The target is a TraR/DksA family transcriptional regulator from the Parcubacteria group.

Target sequence: MDKKKIKEKLEQERDVLLEQMKDMGKLNAETNEWEATPEELDSPESDENDKADRFEDFEARSSMMRTLEPRLNNILKALKGLNRESFGKCEVCKKDIENARLEANPAAQTCKNHLEN

Starting binder sequence: NGGVIPTEEERRRIERILRKQLDALRNSPLSKNKLLYFVSQIDNMIPKVRADEELKRLAREALELTKKRFEEQGVPQFYVNLTDDVRIDLEAPQ

Computed backbone of the complex, before any changes:
Amino acid sequence: MDKKKIKEKLEQERDVLLEQMKDMGKLNAETNEWEATPEELDSPESDENDKADRFEDFEARSSMMRTLEPRLNNILKALKGLNRESFGKCEVCKKDIENARLEANPAAQTCKNHLEN
Amino acid sequence: NGGVIPTEEERRRIERILRKQLDALRNSPLSKNKLLYFVSQIDNMIPKVRADEELKRLAREALELTKKRFEEQGVPQFYVNLTDDVRIDLEAPQ
């Protein structure tokens, strides 16, 4: 995959990801971290069922944010690093990142053998 | 470090979550956001799920079914790619 196609794919994924994250949270300018927001809805008709539903929604938004924020950060890092000689190489072993991994996650920083590292 | 081994209580809770996902994926209409939530639940549990072959099997099936549902809905490719990335993380060596 050439750098121009990778850049386009990264930008497309960034845009979709930002839209999703803005729908369920906001960027905290002081910490530069994304935070899930409770649904803003102290509805005058709130009752016990409505409160329980909002709590489950916040838990779901928090879970989704924990998955999405690291991916956004990796996308932004990959966009900043597109012109470096190390682009597309595992940060740990320096070998080429697998094509299948880059197809699924164009922001991948490591090969399959070093996913946690 | 070979990951995070769940306690018996954690294992049962994780299994219950995954079986509820599978039941919904097989039997109910599901929105894009609900599918995304299922993927995120699995992603957040990966360290403990990866350590248990039965939990890993359930999660693999849930991700496969979730991917099919995303594809049927014609959502942006990002969601399919995210699901595949989580599956790759799940299948990584411990």
């Amino acid at each position: 995959m050439d750098k121009k196609k990778i850049k386009e794919k990264l930008e497309q994924e960034r845009d979709v990801l930002l839209e999703q994250m803005k729908d369920m949270g906001k960027l905290n300018a002081e910490t530069n971290e994304w935070e899930a927001t409770p649904e803003e809805l102290d509805s005058p008709e709130s009752d016990e069922n409505d409160k329980a539903d909002r709590f489950e929604d916040f838990e779901a938004r928090s879970s989704m944010m924990r998955t999405l924020e690291p991916r956004l950060n990796n996308i932004l890092k990959a966009l900043k690093g597109l012109n470096r000689e190390s682009f597309g190489k595992c940060e740990v072993c320096k070998k080429d990142i697998e094509n299948a991994r880059l197809e699924a996650n164009p922001a991948a920083q490591t090969c399959k053998n070093h996913l946690e590292n | 470090n070979g990951g995070v081994i769940p306690t018996e209580e954690e294992r049962r809770r994780i299994e219950r979550i995954l079986r509820k996902q599978l039941d919904a994926l097989r039997n109910s209409p599901l929105s894009k956001n609900k599918l995304l939530y299922f993927v995120s639940q699995i992603d957040n549990m990966i360290p403990k799920v990866r350590a248990d072959e039965e939990l890993k099997r359930l999660a693999r099936e849930a991700l496969e079914l979730t991917k099919k549902r995303f594809e049927e809905q014609g959502v942006p490719q990002f969601y399919v790619n995210l699901t595949d990335d989580v599956r790759i993380d799940l299948e990584a060596p411990q």

All structures and binding effects described here come from computation, and none was measured.

## Trial 1: L36→F and Y37→M

The predicted outcome of L36→F with Y37→M was a strongly destabilized complex. In the parent (the best design so far, here the starting binder), both residues sat on helix 2. L36 lay against the target's Q20, M64 and L68, and Y37 against its A60, S63 and M64. The variant could not be placed reliably on the target. A rigid phenylalanine may have crowded the leucine's site, or methionine may have poorly replaced the broad tyrosine ring.

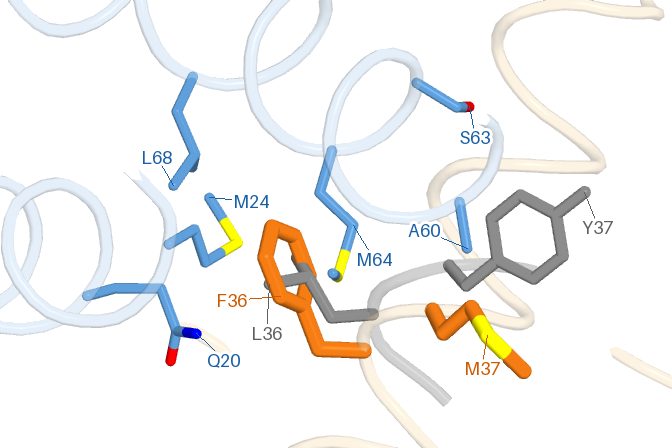
L36→F and Y37→M near target Q20, A60, S63, M64 and L68, with old side chains gray, new ones orange and target residues blue. Only one of the repeated predictions is pictured each time, with dashes for its possible hydrogen bonds; only those that persist from model to model count as bonds in the text.

## Trial 2: L36→Y and Y79→I

Incorporating L36→Y and Y79→I was predicted to reduce affinity sharply, and no trustworthy binding mode emerged. The parent's Y79, on helix 4, rested on target V16 and hydrogen-bonded to target Q20. Isoleucine cannot make that bond, and position 36 again received a bulky ring. Either mutation could have been responsible.

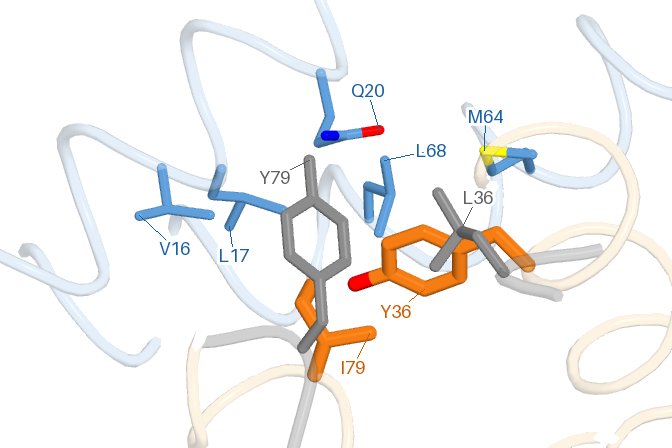
L36→Y and Y79→I beside target V16, L17, Q20, M64 and L68.

## Trial 3: S40→H and F78→Q

S40→H with F78→Q was expected to weaken binding greatly, leaving the binder's placement uncertain. S40, on helix 2, had hydrogen-bonded to target S63 while sitting against M64. F78, on helix 4, had covered target E13, V16, L17, L68 and R71. Histidine may have been too large for the serine's space, and polar glutamine seemed a poor partner for a largely greasy patch, but the effects could not be separated.

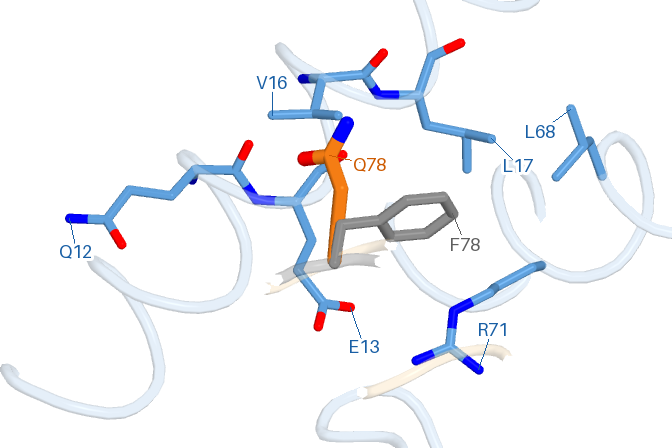
F78→Q overlaid on the parent's pose, near target E13, V16, L17, L68 and R71.

## Trial 4: D52→N and D89→A

The computed outcome of D52→N with D89→A was an essentially unchanged complex, so the parent stayed. Binder loop position 52 had no lasting target contact in either form. D89, on helix 4, had only grazed target L115, and alanine gave that up. The binder's F78 also lost contact with target R71, at no apparent cost.

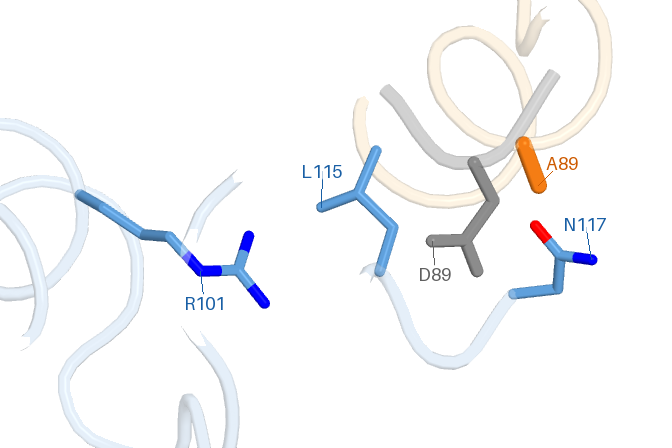
D89→A with target R101, L115 and N117.

## Trial 5: E53→P and L90→V

Incorporating E53→P and L90→V was not predicted to alter affinity appreciably. These binder positions, on helices 3 and 4, did not engage the target before or after. Elsewhere, target R71 gained a salt bridge to the binder's D43 and lost its contact with F78. That exchange brought no clear advantage, and neither mutation was kept.

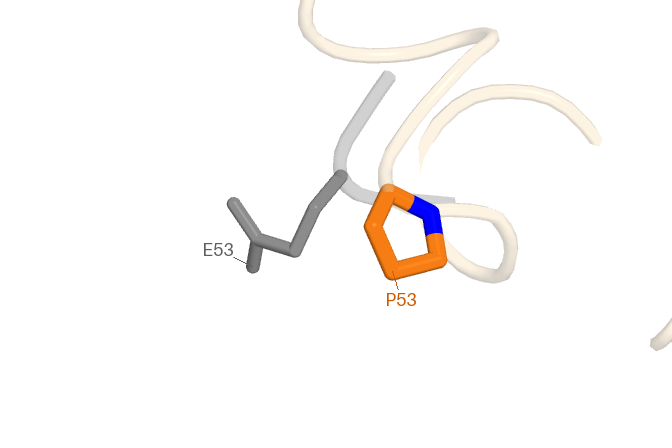
E53→P, with no target residue close enough to draw.

## Trial 6: K32→S and L36→M

K32→S with L36→M was expected to weaken binding. On helix 2, K32 had brushed target Q20, which serine no longer did. M36 retained target M64 and L68 and added T67, but lacked the leucine's contact with Q20. Both positions thus let go of Q20, a possible cause of the decline, though neither mutation was tested alone.

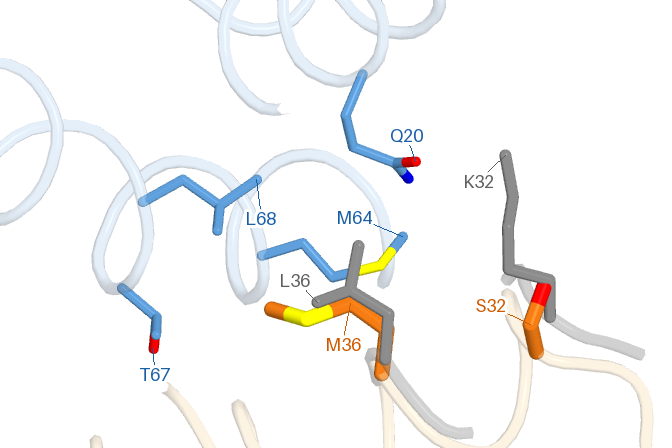
L36→M and K32→S around target Q20, M64, T67 and L68.

## Trial 7: D84→H and I88→V

The modelled outcome of D84→H with I88→V was a complex about as stable as the parent's. Both sat on helix 4, at the rim of the interface. Histidine dropped D84's faint contact with target A104. I88 had skimmed target R101, K112 and L115, whereas the shorter valine skimmed only L115. The binder's F78 again lost target R71. These contacts apparently contributed little, and the parent was retained.

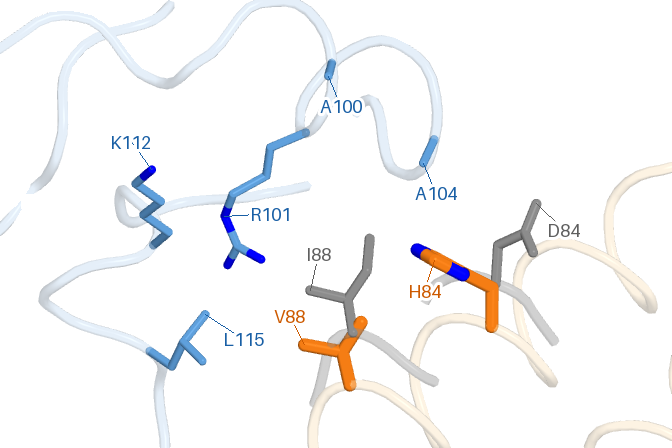
I88→V and D84→H near target R101, A104, K112 and L115.

## Trial 8: D89→E and E91→D

Incorporating D89→E and E91→D left predicted affinity about the same. Both helix 4 mutations preserved the negative charge and changed only side-chain length. E89 lost the aspartate's glancing contact with target L115, and position 91 had no stable partner either way. Neither mutation was carried forward.

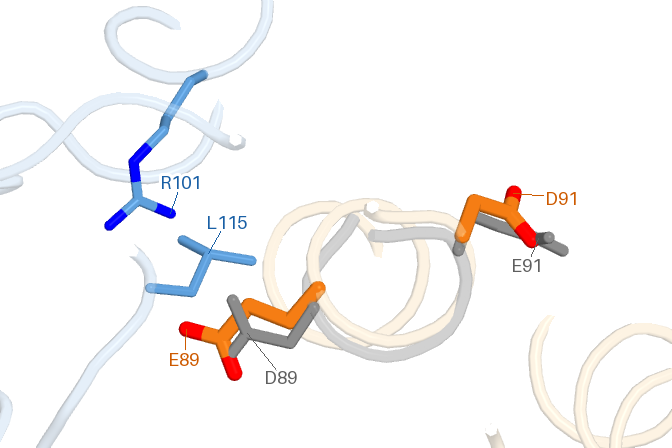
D89→E and E91→D with target R101 and L115.

## Trial 9: N1→S and F78→Y

N1→S with F78→Y was expected to improve binding, and this variant became the parent. Binder position 1 made no lasting target contact in either form. Y78 held on to target E13, V16 and L17 but no longer lay against L68 or R71. Meanwhile the binder's D43 gained a salt bridge to target R71, and its L82 lost target T67.

Position 78 was the likelier source of the gain, perhaps because a hydroxyl suited the patch's polar border, but it was not isolated. The new salt bridge was an incomplete explanation, since it had appeared in trial 5 without benefit.

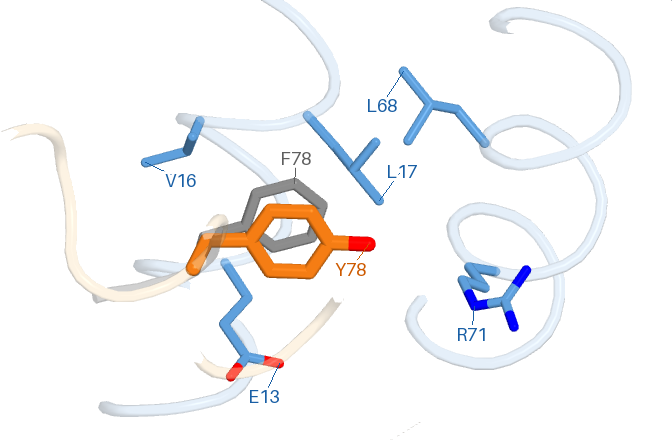
F78→Y among target E13, V16, L17, L68 and R71.

## Trial 10: L36→V and V86→K

The predicted outcome of L36→V with V86→K was little change in stability, so the parent stood. V36 touched only target M64, giving up Q20 and L68. On helix 4, lysine traded V86's slight contact with target R71 for a slight one with T67. The binder also lost a K32 hydrogen bond to target Q20 and the D43 salt bridge to R71. In return, its Y78 reached R71, and its N81 and D85 settled against target A104.

Those gains may have offset the losses. A smaller side chain at position 36 was evidently tolerable here, and losing Q20 contacts did not always carry a net penalty.

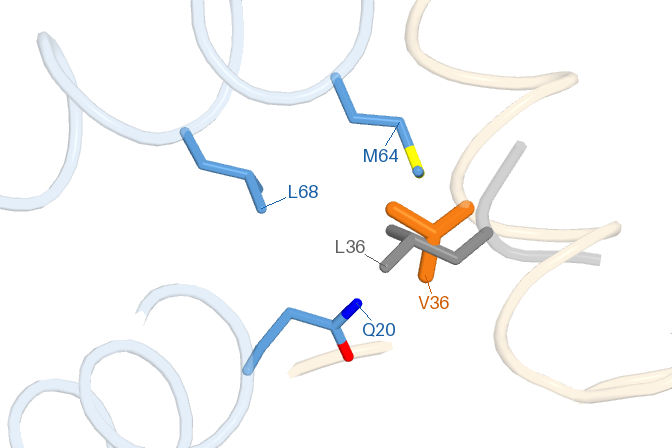
L36→V facing target Q20, M64 and L68.

## Trial 11: S40→H and D89→Y

Incorporating S40→H and D89→Y was predicted to reduce affinity severely, with no dependable bound arrangement. S40 had fitted against target S63 and M64, and in this parent D89 formed a salt bridge with target R71, which tyrosine cannot do. Both variants carrying H40 had now fared badly, suggesting limited room there, although each had a second plausible cause.

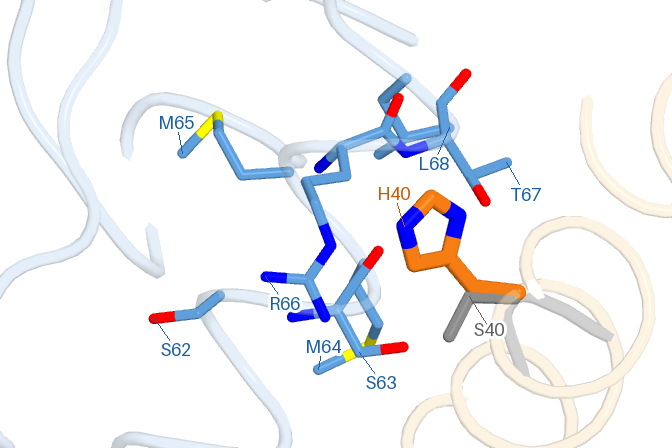
S40→H overlaid on the parent's pose, near target S63, M64 and T67.

## Trial 12: N33→Q and L36→Y

N33→Q with L36→Y was expected to weaken binding drastically, and the complex could not be modelled with confidence. N33, on helix 2, had hydrogen-bonded to target Q20, and the longer glutamine may have misplaced that amide. However, every variant with an aromatic residue at position 36 had fared this way, whatever the accompanying mutation. Crowding against target Q20, M64 and L68 was the simplest inference.

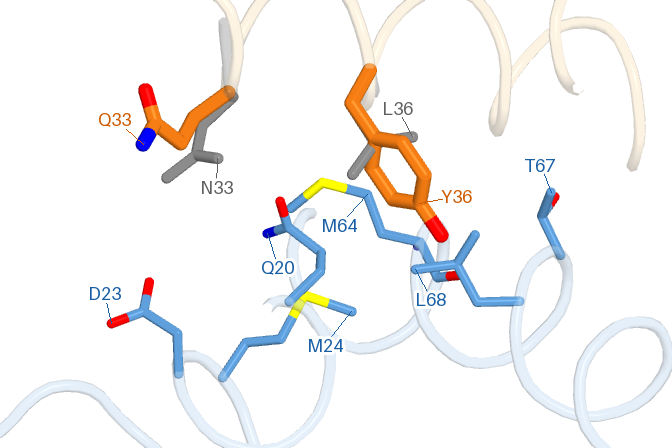
N33→Q and L36→Y overlaid on the parent's pose, near target Q20, M64 and L68.

## Trial 13: Y78→M and T83→V

The computed outcome of Y78→M with T83→V was a more stable complex, and the variant became the parent. M78 touched the same target residues as tyrosine: E13, V16 and L17. Position 83 had no persistent target contact in either form. Along helix 4, N81 and D85 gained contact with target A104 and L82 recovered target T67, while the binder's D43 lost its salt bridge to R71.

Flexible, hydrophobic methionine may have let helix 4 seat more snugly, though V83 could have helped indirectly. Neither a ring nor a hydroxyl was required at position 78.

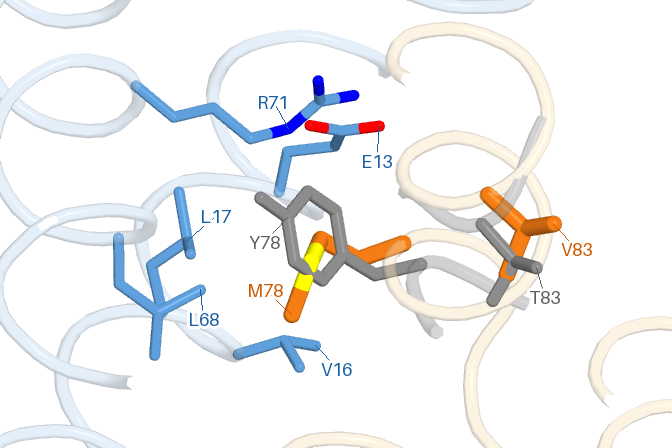
Y78→M and T83→V with target E13, V16, L17, L68 and R71.

## Trial 14: N44→H and A62→V

Incorporating N44→H and A62→V made no real difference to predicted affinity, and neither was kept. N44, on helix 2, had hydrogen-bonded to the side chain and backbone of target S63. Histidine bonded to S63 and T67 and leaned against S63 and R66, while the binder's D43 stopped resting against T67. One workable polar arrangement seemed to have replaced another. Binder position 62, on helix 3, stayed clear of the target.

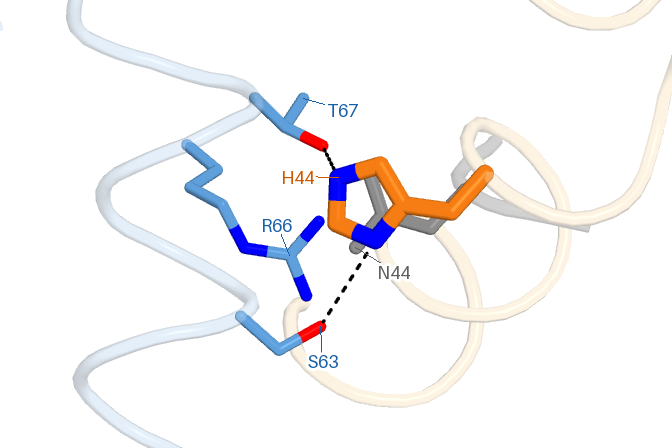
N44→H beside target S63, R66 and T67.

## Trial 15: K48→R and A62→V

K48→R with A62→V was expected to leave binding much as it was. Binder position 48 lay on helix 2 but, like position 62, did not engage the target before or after. Arginine kept the positive charge without finding a partner, and the parent remained.

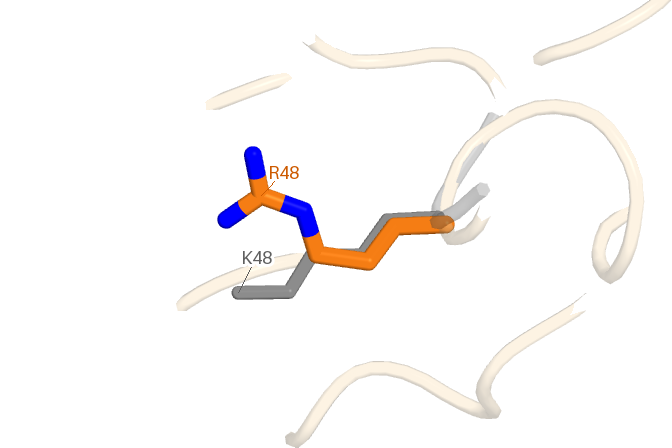
K48→R, with no target residue near enough to show.

## Trial 16: I5→P and A62→V

The modelled outcome of I5→P with A62→V was a practically unchanged complex, so both were set aside. Position 5 lay in the binder's N-terminal loop, and neither it nor position 62 held a target contact in either form. Any stiffening by proline had no evident effect.

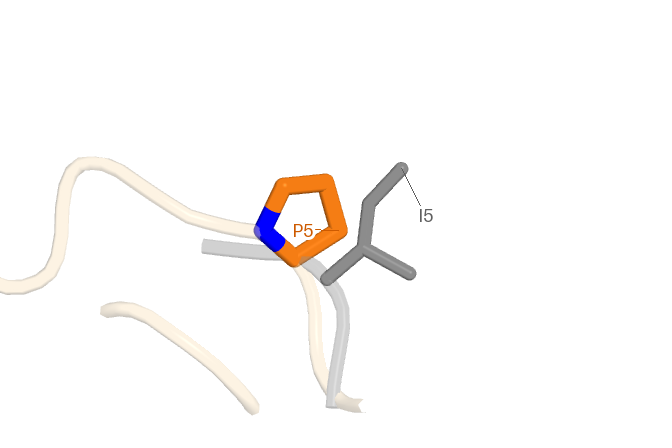
I5→P, with no target residue within drawing range.

## Trial 17: K32→E and L82→N

Incorporating K32→E and L82→N was predicted to reduce affinity heavily, and no credible placement was found. K32 had only lightly touched target Q20, while L82, on helix 4, had rested against target T67. Asparagine put a polar amide where a hydrophobic side chain met the target, and glutamate reversed a charge facing an acid-rich protein. Either or both may have disrupted the interface.

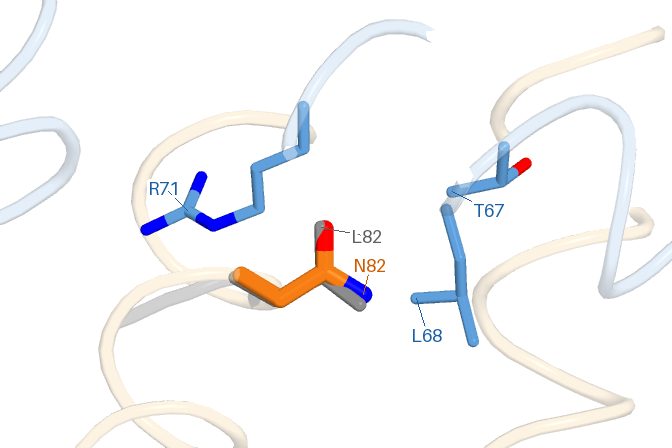
L82→N overlaid on the parent's pose, near target T67, L68 and R71.

## The best design and what the target wants

The best design came from trial 13 and carried N1→S, F78→M and T83→V relative to the start. It was predicted to bind better than the starting binder, with a confidently modelled interface.

Final binder sequence: SGGVIPTEEERRRIERILRKQLDALRNSPLSKNKLLYFVSQIDNMIPKVRADEELKRLAREALELTKKRFEEQGVPQMYVNLVDDVRIDLEAPQ

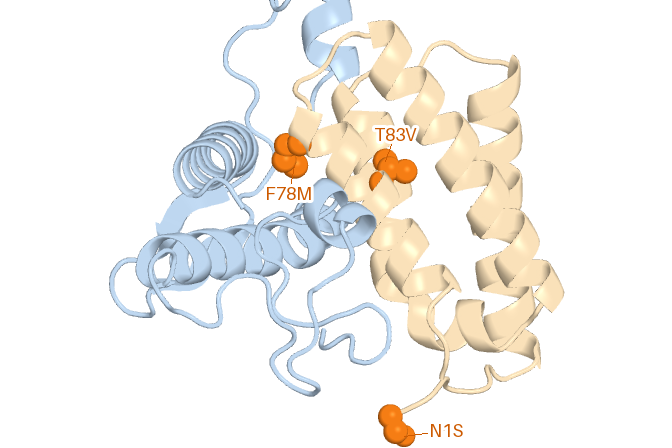
The whole final complex, with the target pale blue, the binder pale orange and side chains differing from the start as orange spheres.

The predictions favored an interface carried by binder helices 2 and 4. On helix 2, that meant a modest aliphatic residue at position 36 against target M64, with leucine retained and valine tolerated alongside V86→K. Y37 covered target A60, S63 and M64. Compact polar residues supplied hydrogen bonds: N33 to target Q20, S40 and N44 to S63, and D43 to T67. Histidine was also acceptable at position 44.

On helix 4, the predictions favored a largely hydrophobic residue at position 78 over target E13, V16 and L17, with methionine in the best design. Y79 met target V16 and Q20, and L82 met T67. N81 hydrogen-bonded to target E13 and the E103 backbone, while acidic D85 paired with target R71 and R101 and bonded to N105. N81 and D85 were never mutated, so their importance rested on modelled contacts alone.

The predictions argued most consistently against aromatic residues at position 36 and histidine at position 40. Glutamine at 78, asparagine at 82, glutamate at 32 and replacements of N33, Y37 or Y79 also warranted caution, as did methionine at 36 and tyrosine at 89, though each appeared only alongside another suspect mutation. Pairs of mutations confined to positions with little or no target contact left predicted binding about the same.